# Reading a minibinder interface on a Cyclobacteriaceae phage protein

The starting design is an 88-residue minibinder that lays its second helix across a phage protein from Cyclobacteriaceae, or possibly one domain of that protein. However plausible they look, all structures and binding effects here are computed, not measured.

Target sequence: MISEKELKELKARLPYGYFKKTIEKSGMSERSVAYFFSGQSYNLDIHAAAIQVADEYEELKAVKLKRKNAVSHG

Starting binder: QKEEEEEEKEIKKIMSFILKIIKSLLKKAREKAKSKKAKEKLIFLEAEYDDISDAFVKQEGGDEEPGMESGLKKLIYELIIFLKRLSQ

The predicted pose of the binder on its target:
Amino acid sequence: MISEKELKELKARLPYGYFKKTIEKSGMSERSVAYFFSGQSYNLDIHAAAIQVADEYEELKAVKLKRKNAVSHG
Amino acid sequence: QKEEEEEEKEIKKIMSFILKIIKSLLKKAREKAKSKKAKEKLIFLEAEYDDISDAFVKQEGGDEEPGMESGLKKLIYELIIFLKRLSQ
């Protein structure tokens, strides 16, 4: 269900450590998650977990940006 | 500050070189991995490599992610062991 392009775009949103974080959030095996990120298989639960990891990372970056601006501007 | 910028450029060059070496070793492992079990291990190692490589590419002008150096060392160690087993 995920194209090569969609997979690349998803990986671009993910933080360092996304492989381990996706394993933890999905509850799936390391093998299953590795196959998903290599594009050799598709699993809806792994895909959803990876999106959640990306969404949480983007939210964390937004919080850090607010803190940086508040400190810098005073 | 000029010295810090030059040091950062040198560290980035060293990291890029190390990542290229690991990629070359992964290509060699791909040629030697014949069994199903060996091919599955290779996919895992490649996933770990992509995690580090993607983070390195994305860090232009930003803060370094914690634990990336440690993760790189672990990947090198695991790859060396894997290649030694493939040679037996």

At one end of the interface, binder Glu40, Ile43, Phe44 and Ala47 rest on the target helix bearing Glu30, Arg31, Ala34 and Tyr35. In the middle, binder Asp51 hydrogen bonds to the backbone of target Gly17, Tyr18 and Phe19. Farther along, binder Ala55, Glu65 and Met68 gather around Tyr16 in a target loop.

Each mutant is built on, and compared with, the best design so far, called the template. All mutations are in the binder.

## Lys58Asp

Predicted affinity after Lys58Asp stands below the template's. Lys58, on helix 2, hydrogen bonds to the backbone of target Lys11 and Leu14 and lies against Ala12. The mutant yields no reliable model of the complex. Aspartate is short and cannot donate hydrogen bonds to backbone carbonyls, which probably accounts for the loss.

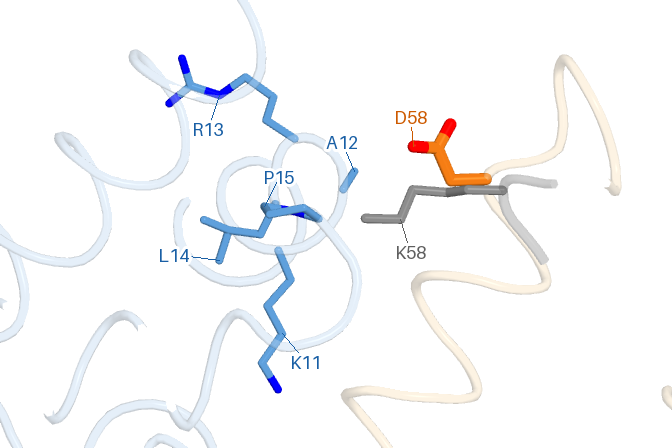
Lys58Asp near target Lys11, Ala12 and Leu14, with the old side chain gray, the new one orange and target residues blue. Only one of the repeated predictions is pictured each time, with dashes for its possible hydrogen bonds; the text counts only contacts that most of the models share.

## Ile43Met/Asp51Arg

Ile43Met/Asp51Arg is predicted to weaken binding, and the mutant's placement is uncertain. Ile43 touches target Ala34, Tyr35 and Gln40. Asp51 meets the backbone where a target helix begins, and the exposed NH groups at such a site suit a carboxylate. A long, positive arginine is the likelier culprit, though the mutations are not separated.

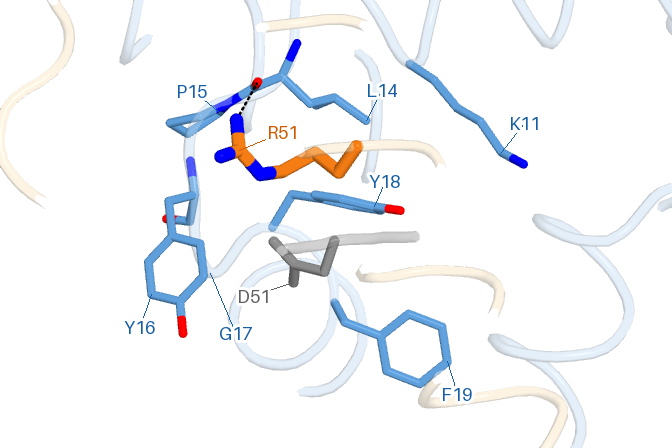
Asp51Arg beside target Tyr16, Gly17, Tyr18 and Phe19.

## Glu40Asp

With Glu40Asp, computed binding moves upward. Glu40 leans on target Arg31 and Tyr35 and forms a salt bridge with the arginine. Aspartate retains these contacts and adds a hydrogen bond to Tyr35, while binder Asp51 now also packs against target Phe19. The shorter side chain seems to position its carboxylate better. This mutant becomes the template.

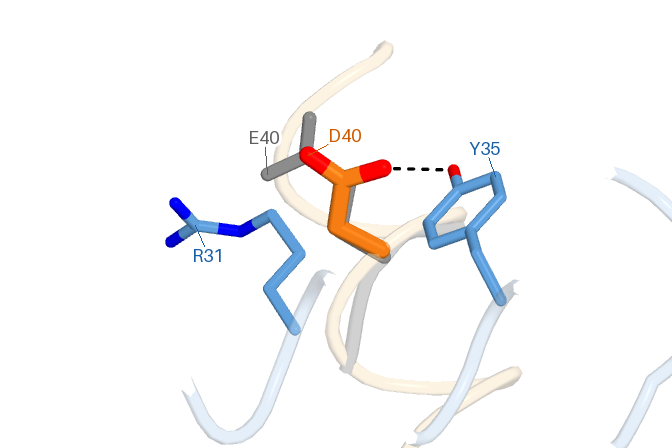
Glu40Asp with target Arg31 and Tyr35.

## Asp50Glu/Ile52Val

The mutant Asp50Glu/Ile52Val gives a predicted loss of affinity. Glu50 preserves the salt bridge that Asp50 makes with target Lys11, and Val52 rests on target Tyr16, which Ile52 only grazes. These contacts do not explain the result, and the template stays.

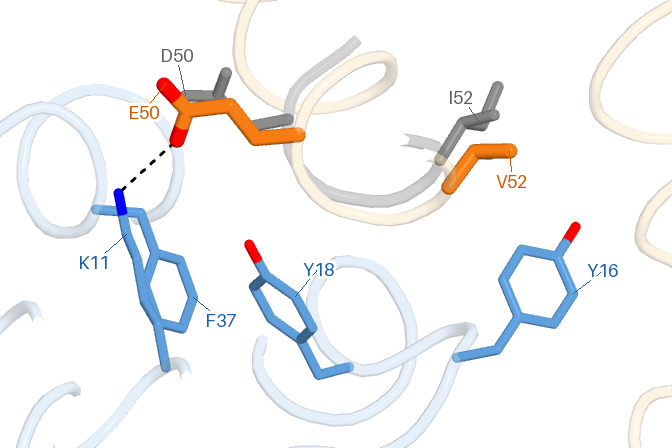
Asp50Glu/Ile52Val near target Lys11, Tyr16 and Tyr18.

## Asp51Asn/Glu60Gln

Modelled affinity after Asp51Asn/Glu60Gln falls far below the template's, and no trustworthy pose emerges. Both mutations replace an acid with its amide. Asp51 accepts hydrogen bonds from the target backbone, while Glu60, in a binder loop, hydrogen bonds to target Tyr57 and pairs with target Lys61. Shape changes little, so lost charge is a reasonable suspect at either site.

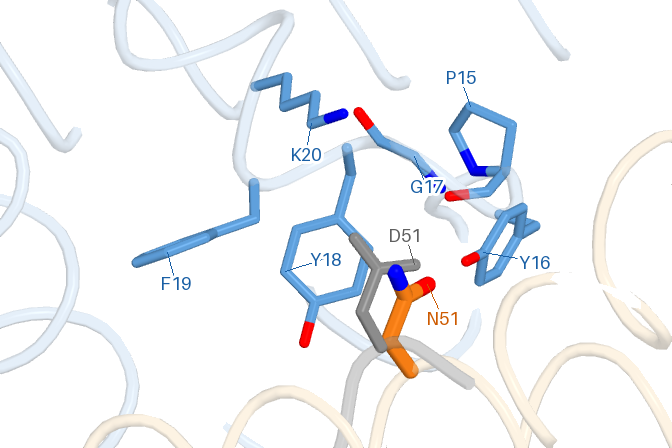
Asp51Asn beside target Gly17, Tyr18 and Phe19.

## Phe44Glu

Phe44Glu is expected to improve binding. Phe44 lies against target Phe19 and Glu30, whereas the new glutamate lies along Glu30 and Arg31. The contacts offer no clear reason for a gain: an aromatic contact disappears, and binder Glu44 and Glu48 both sit near the like charge of Glu30. Proximity to the positive Arg31 may compensate. The mutation joins the template.

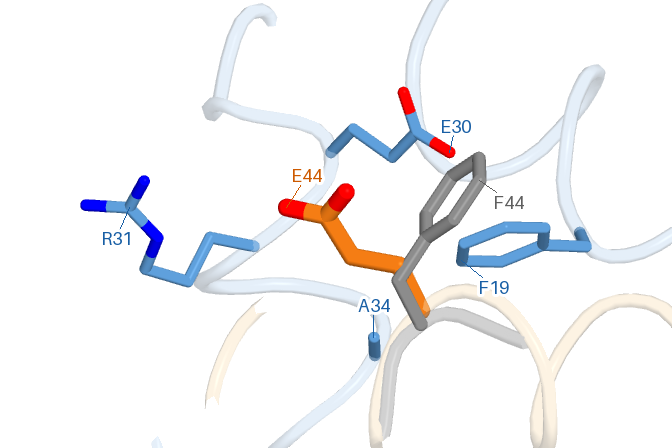
Phe44Glu among target Phe19, Glu30, Arg31 and Ala34.

## Ala47Val/Asp51Tyr

For Ala47Val/Asp51Tyr, predicted binding heads sharply downward, with no dependable model of the complex. Ala47 fits against target Phe19 and Ala34, where a branched valine may lack room. Tyrosine at 51 replaces the backbone-binding carboxylate with a bulky ring. Either could disrupt the middle of the interface.

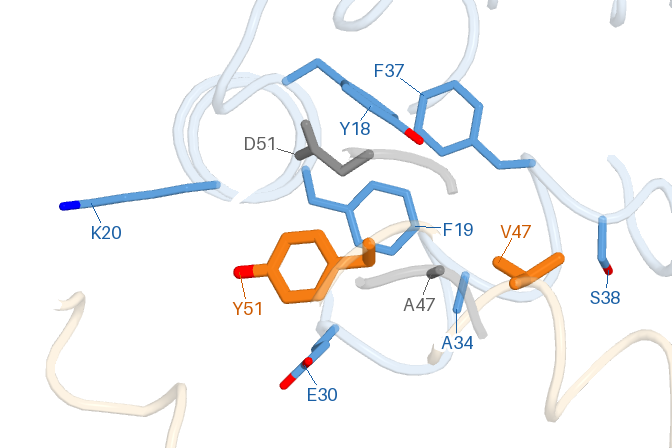
Ala47Val/Asp51Tyr near target Tyr18, Phe19 and Ala34.

## Asp54Pro/Ala55Gly

Asp54Pro/Ala55Gly brings a large predicted loss and leaves the binding mode unresolved. In the template, Asp54 hydrogen bonds to target Tyr18 and Ala55 touches target Tyr16. Both side chains are sacrificed here, and proline and glycine each tend to destabilize helices, so helix 2 itself may suffer.

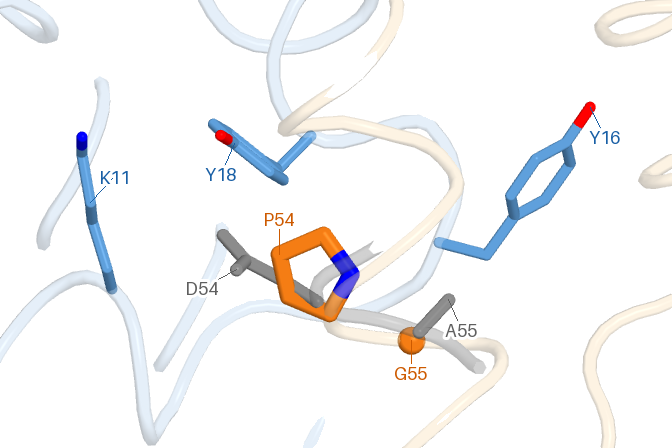
Asp54Pro/Ala55Gly with target Lys11, Tyr16 and Tyr18.

## Glu48Gln

Computed affinity after Glu48Gln is about level with the template's. Glutamine keeps the contact with target Phe19 and exchanges a like-charge approach to target Glu30 for a hydrogen bond. That looks favorable, but the original repulsion may cost little. The template keeps Glu48.

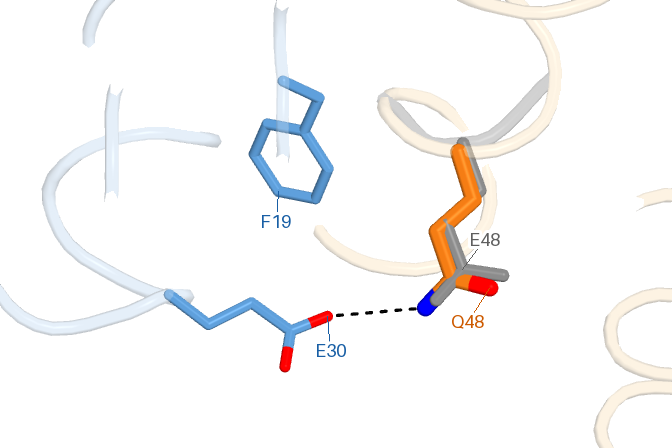
Glu48Gln between target Phe19 and Glu30.

## Ile43Phe

Ile43Phe greatly weakens predicted binding. Ile43 sits against target Ala34 and Tyr35, and the mutant cannot be placed with confidence. Because this is a single mutation, the effect belongs to position 43. The ring probably needs more space than the facing helices allow.

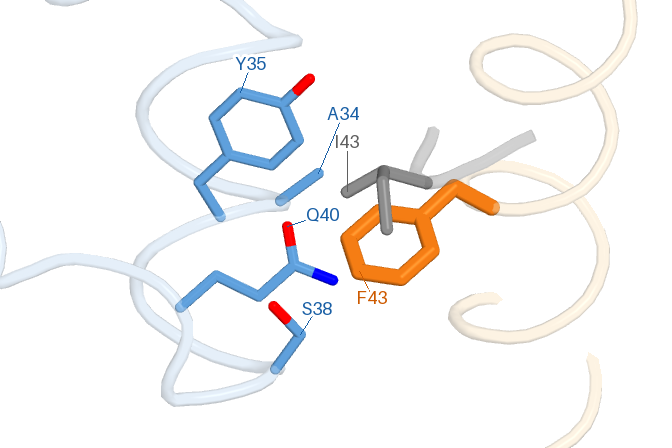
Ile43Phe near target Ala34, Tyr35, Ser38 and Gln40.

## Asp40Ser

Asp40Ser sends modelled binding downward. Serine still touches target Arg31 and Tyr35 and hydrogen bonds to the arginine, but the salt bridge and the hydrogen bond to Tyr35 are gone. A neutral hydroxyl appears to be a poor substitute for the carboxylate.

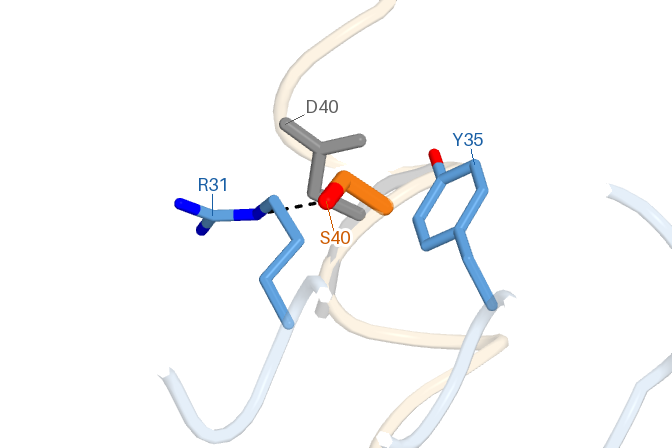
Asp40Ser facing target Arg31 and Tyr35.

## Ile43Ala/Phe56Leu

Ile43Ala/Phe56Leu yields a predicted gain in affinity. Alanine keeps the contact with target Tyr35 and gives up Ala34, while binder Glu44 gains a hydrogen bond to the backbone of target Arg31. Neither residue at 56 touches the target consistently. Less bulk at 43 may let the helices settle together, consistent with the phenylalanine result, but neither mutation is tested alone. Both enter the template.

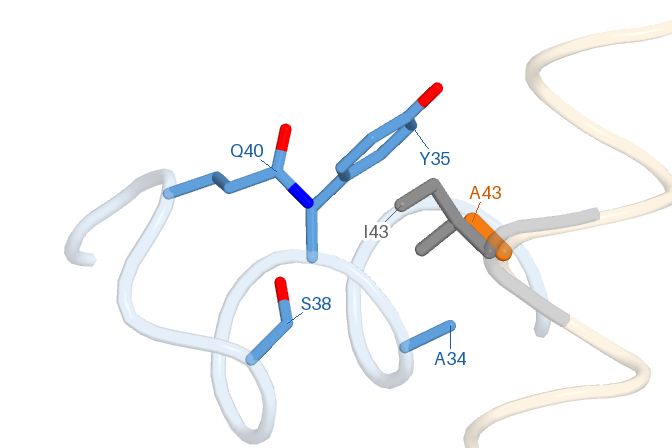
Ile43Ala near target Ala34, Tyr35, Ser38 and Gln40.

## Val57Ala

After Val57Ala, expected affinity is roughly that of the template. This helix 2 position makes no lasting contact with the target as either valine or alanine, so trimming it presumably leaves the interface alone. Val57 is retained.

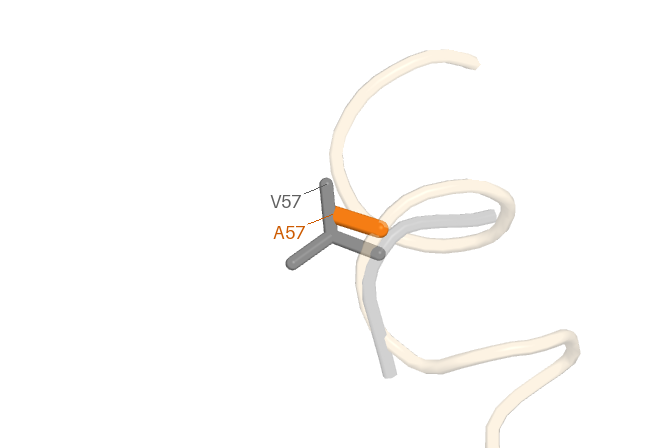
Val57Ala, with no target residue close enough to draw.

## Glu44Asp/Ile52Val

Glu44Asp/Ile52Val is predicted to weaken binding severely, and no convincing pose is found. Glu44 lies along target Glu30 and Arg31 and hydrogen bonds to the latter's backbone, which a shorter aspartate may fail to reach. However, Ile52Val, at the fringe of target Tyr16, also appears in an earlier unfavorable pair and may share the blame.

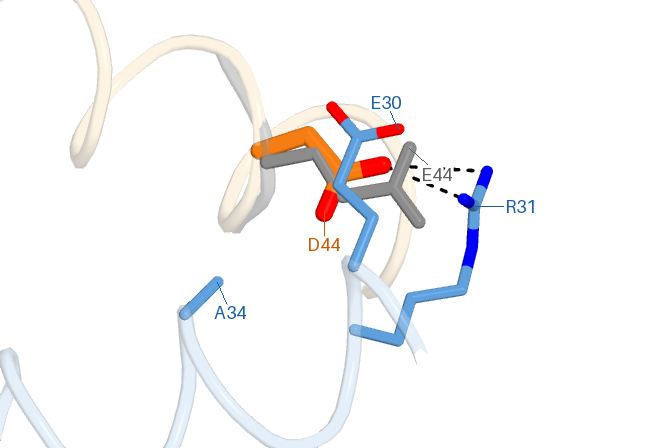
Glu44Asp with target Glu30, Arg31 and Ala34.

## Glu48Gln on the updated template

Glu48Gln moves predicted binding in neither clear direction. As before, glutamine stays against target Phe19 and hydrogen bonds to target Glu30. Binder Lys58 also picks up a hydrogen bond to the backbone of target Ala12. Extra hydrogen bonds need not improve a prediction, and Glu48 stays.

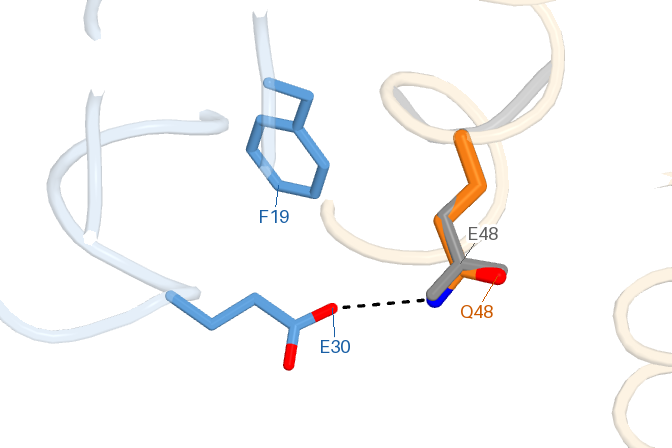
Glu48Gln beside target Phe19 and Glu30.

## Asp40Tyr/Met68Glu

The mutant Asp40Tyr/Met68Glu shows a large computed loss of affinity and has no well-defined pose. Tyrosine removes the carboxylate serving target Arg31 and Tyr35. On helix 3, glutamate puts a charge where Met68 offers a nonpolar surface to target Tyr16. Both changes could plausibly hurt.

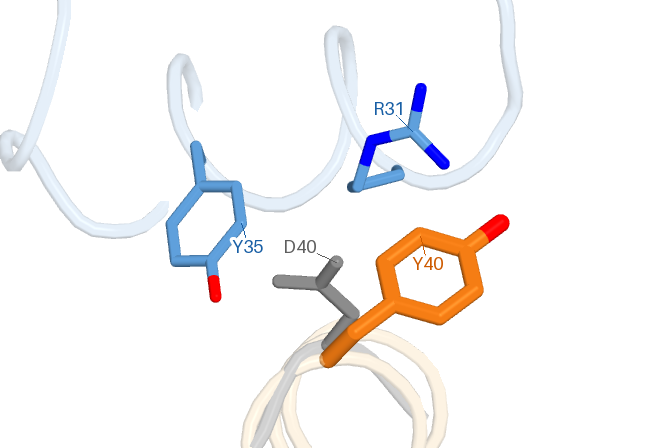
Asp40Tyr near target Arg31 and Tyr35, with the mutant laid onto the earlier design's pose.

## Phe82Leu

Predicted affinity after Phe82Leu stays close to the template's. Position 82, on helix 3, has no persistent contact with the target before or after. Leucine preserves its hydrophobic character and appears to be tolerated, but is not carried forward.

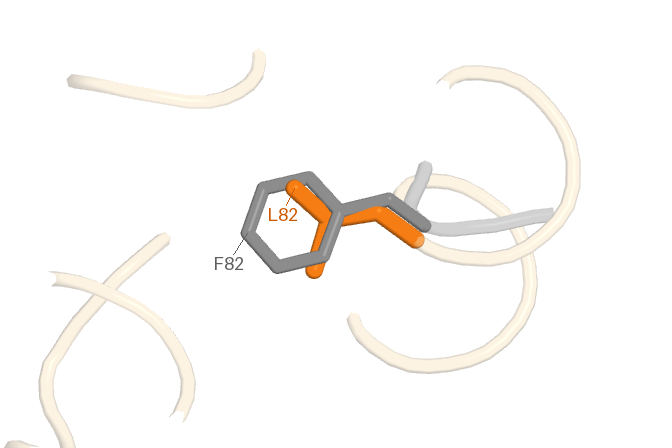
Phe82Leu, with no target residue near enough to show.

## Asp40Glu

Asp40Glu, which restores the starting residue, weakens modelled binding. Glutamate maintains the packing and salt bridge with target Arg31 but loses the hydrogen bond to Tyr35. This mirrors Glu40Asp and suggests that length matters here as well as charge. Asp40 remains.

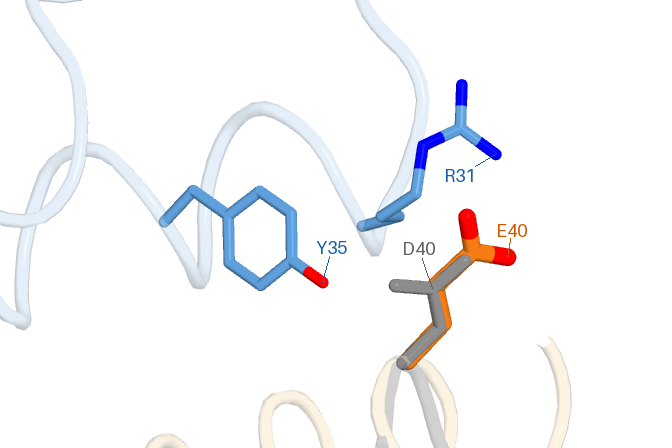
Asp40Glu alongside target Arg31 and Tyr35.

## Asp50Asn/Ala55Ser

With Asp50Asn/Ala55Ser, predicted binding goes steeply downward. Asn50 loses the salt bridge to target Lys11 and merely brushes Tyr18. Ser55 keeps alanine's contact with target Tyr16 and adds a hydrogen bond to its backbone. The missing salt bridge is the more obvious cost, although serine's lower helix propensity could contribute. The template is unchanged.

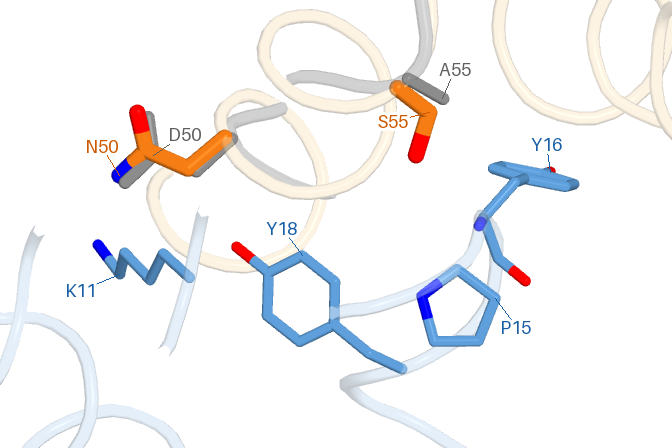
Asp50Asn/Ala55Ser near target Lys11, Tyr16 and Tyr18.

## The resulting design

The best design carries Glu40Asp/Ile43Ala/Phe44Glu/Phe56Leu. Its interface is modelled with confidence, and its predicted binding is far better than that of the starting design.

Final binder: QKEEEEEEKEIKKIMSFILKIIKSLLKKAREKAKSKKAKDKLAELEAEYDDISDALVKQEGGDEEPGMESGLKKLIYELIIFLKRLSQ

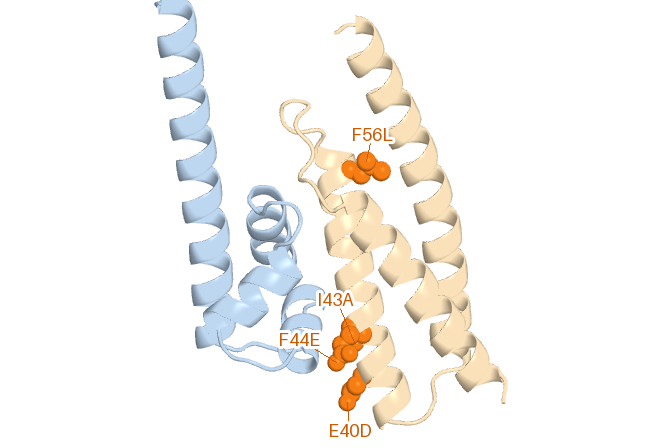
The final complex, with the target pale blue, the binder pale orange and side chains that differ from the start as orange spheres.

## What this target wants from a binder

The predictions favor a helix presenting well-placed acids. Binder position 40 does best with aspartate, which engages both target Arg31 and Tyr35, and position 44 prefers glutamate to phenylalanine. Lys58 is worth keeping for its reach to the backbone of target Lys11 and Leu14. Asp51, on the backbone of target Gly17 to Phe19, and Asp50, opposite target Lys11, also look important, though both are changed only in double mutants.

Where the binder meets target Phe19, Ala34 and Tyr35, the models favor small side chains, with alanine at 43 and 47. The preferred design also keeps Ala55 and Met68 against target Tyr16 and Asp54 bonded to target Tyr18. Positions 48, 57 and 82 tolerate the substitutions tried.

The predictions argue against a bulky ring at 43, an acid at 58, and serine or glutamate at 40. Less directly, they discourage replacing Asp50 or Asp51, shortening Glu44, placing valine at 52, and putting proline or glycine into the binding helix.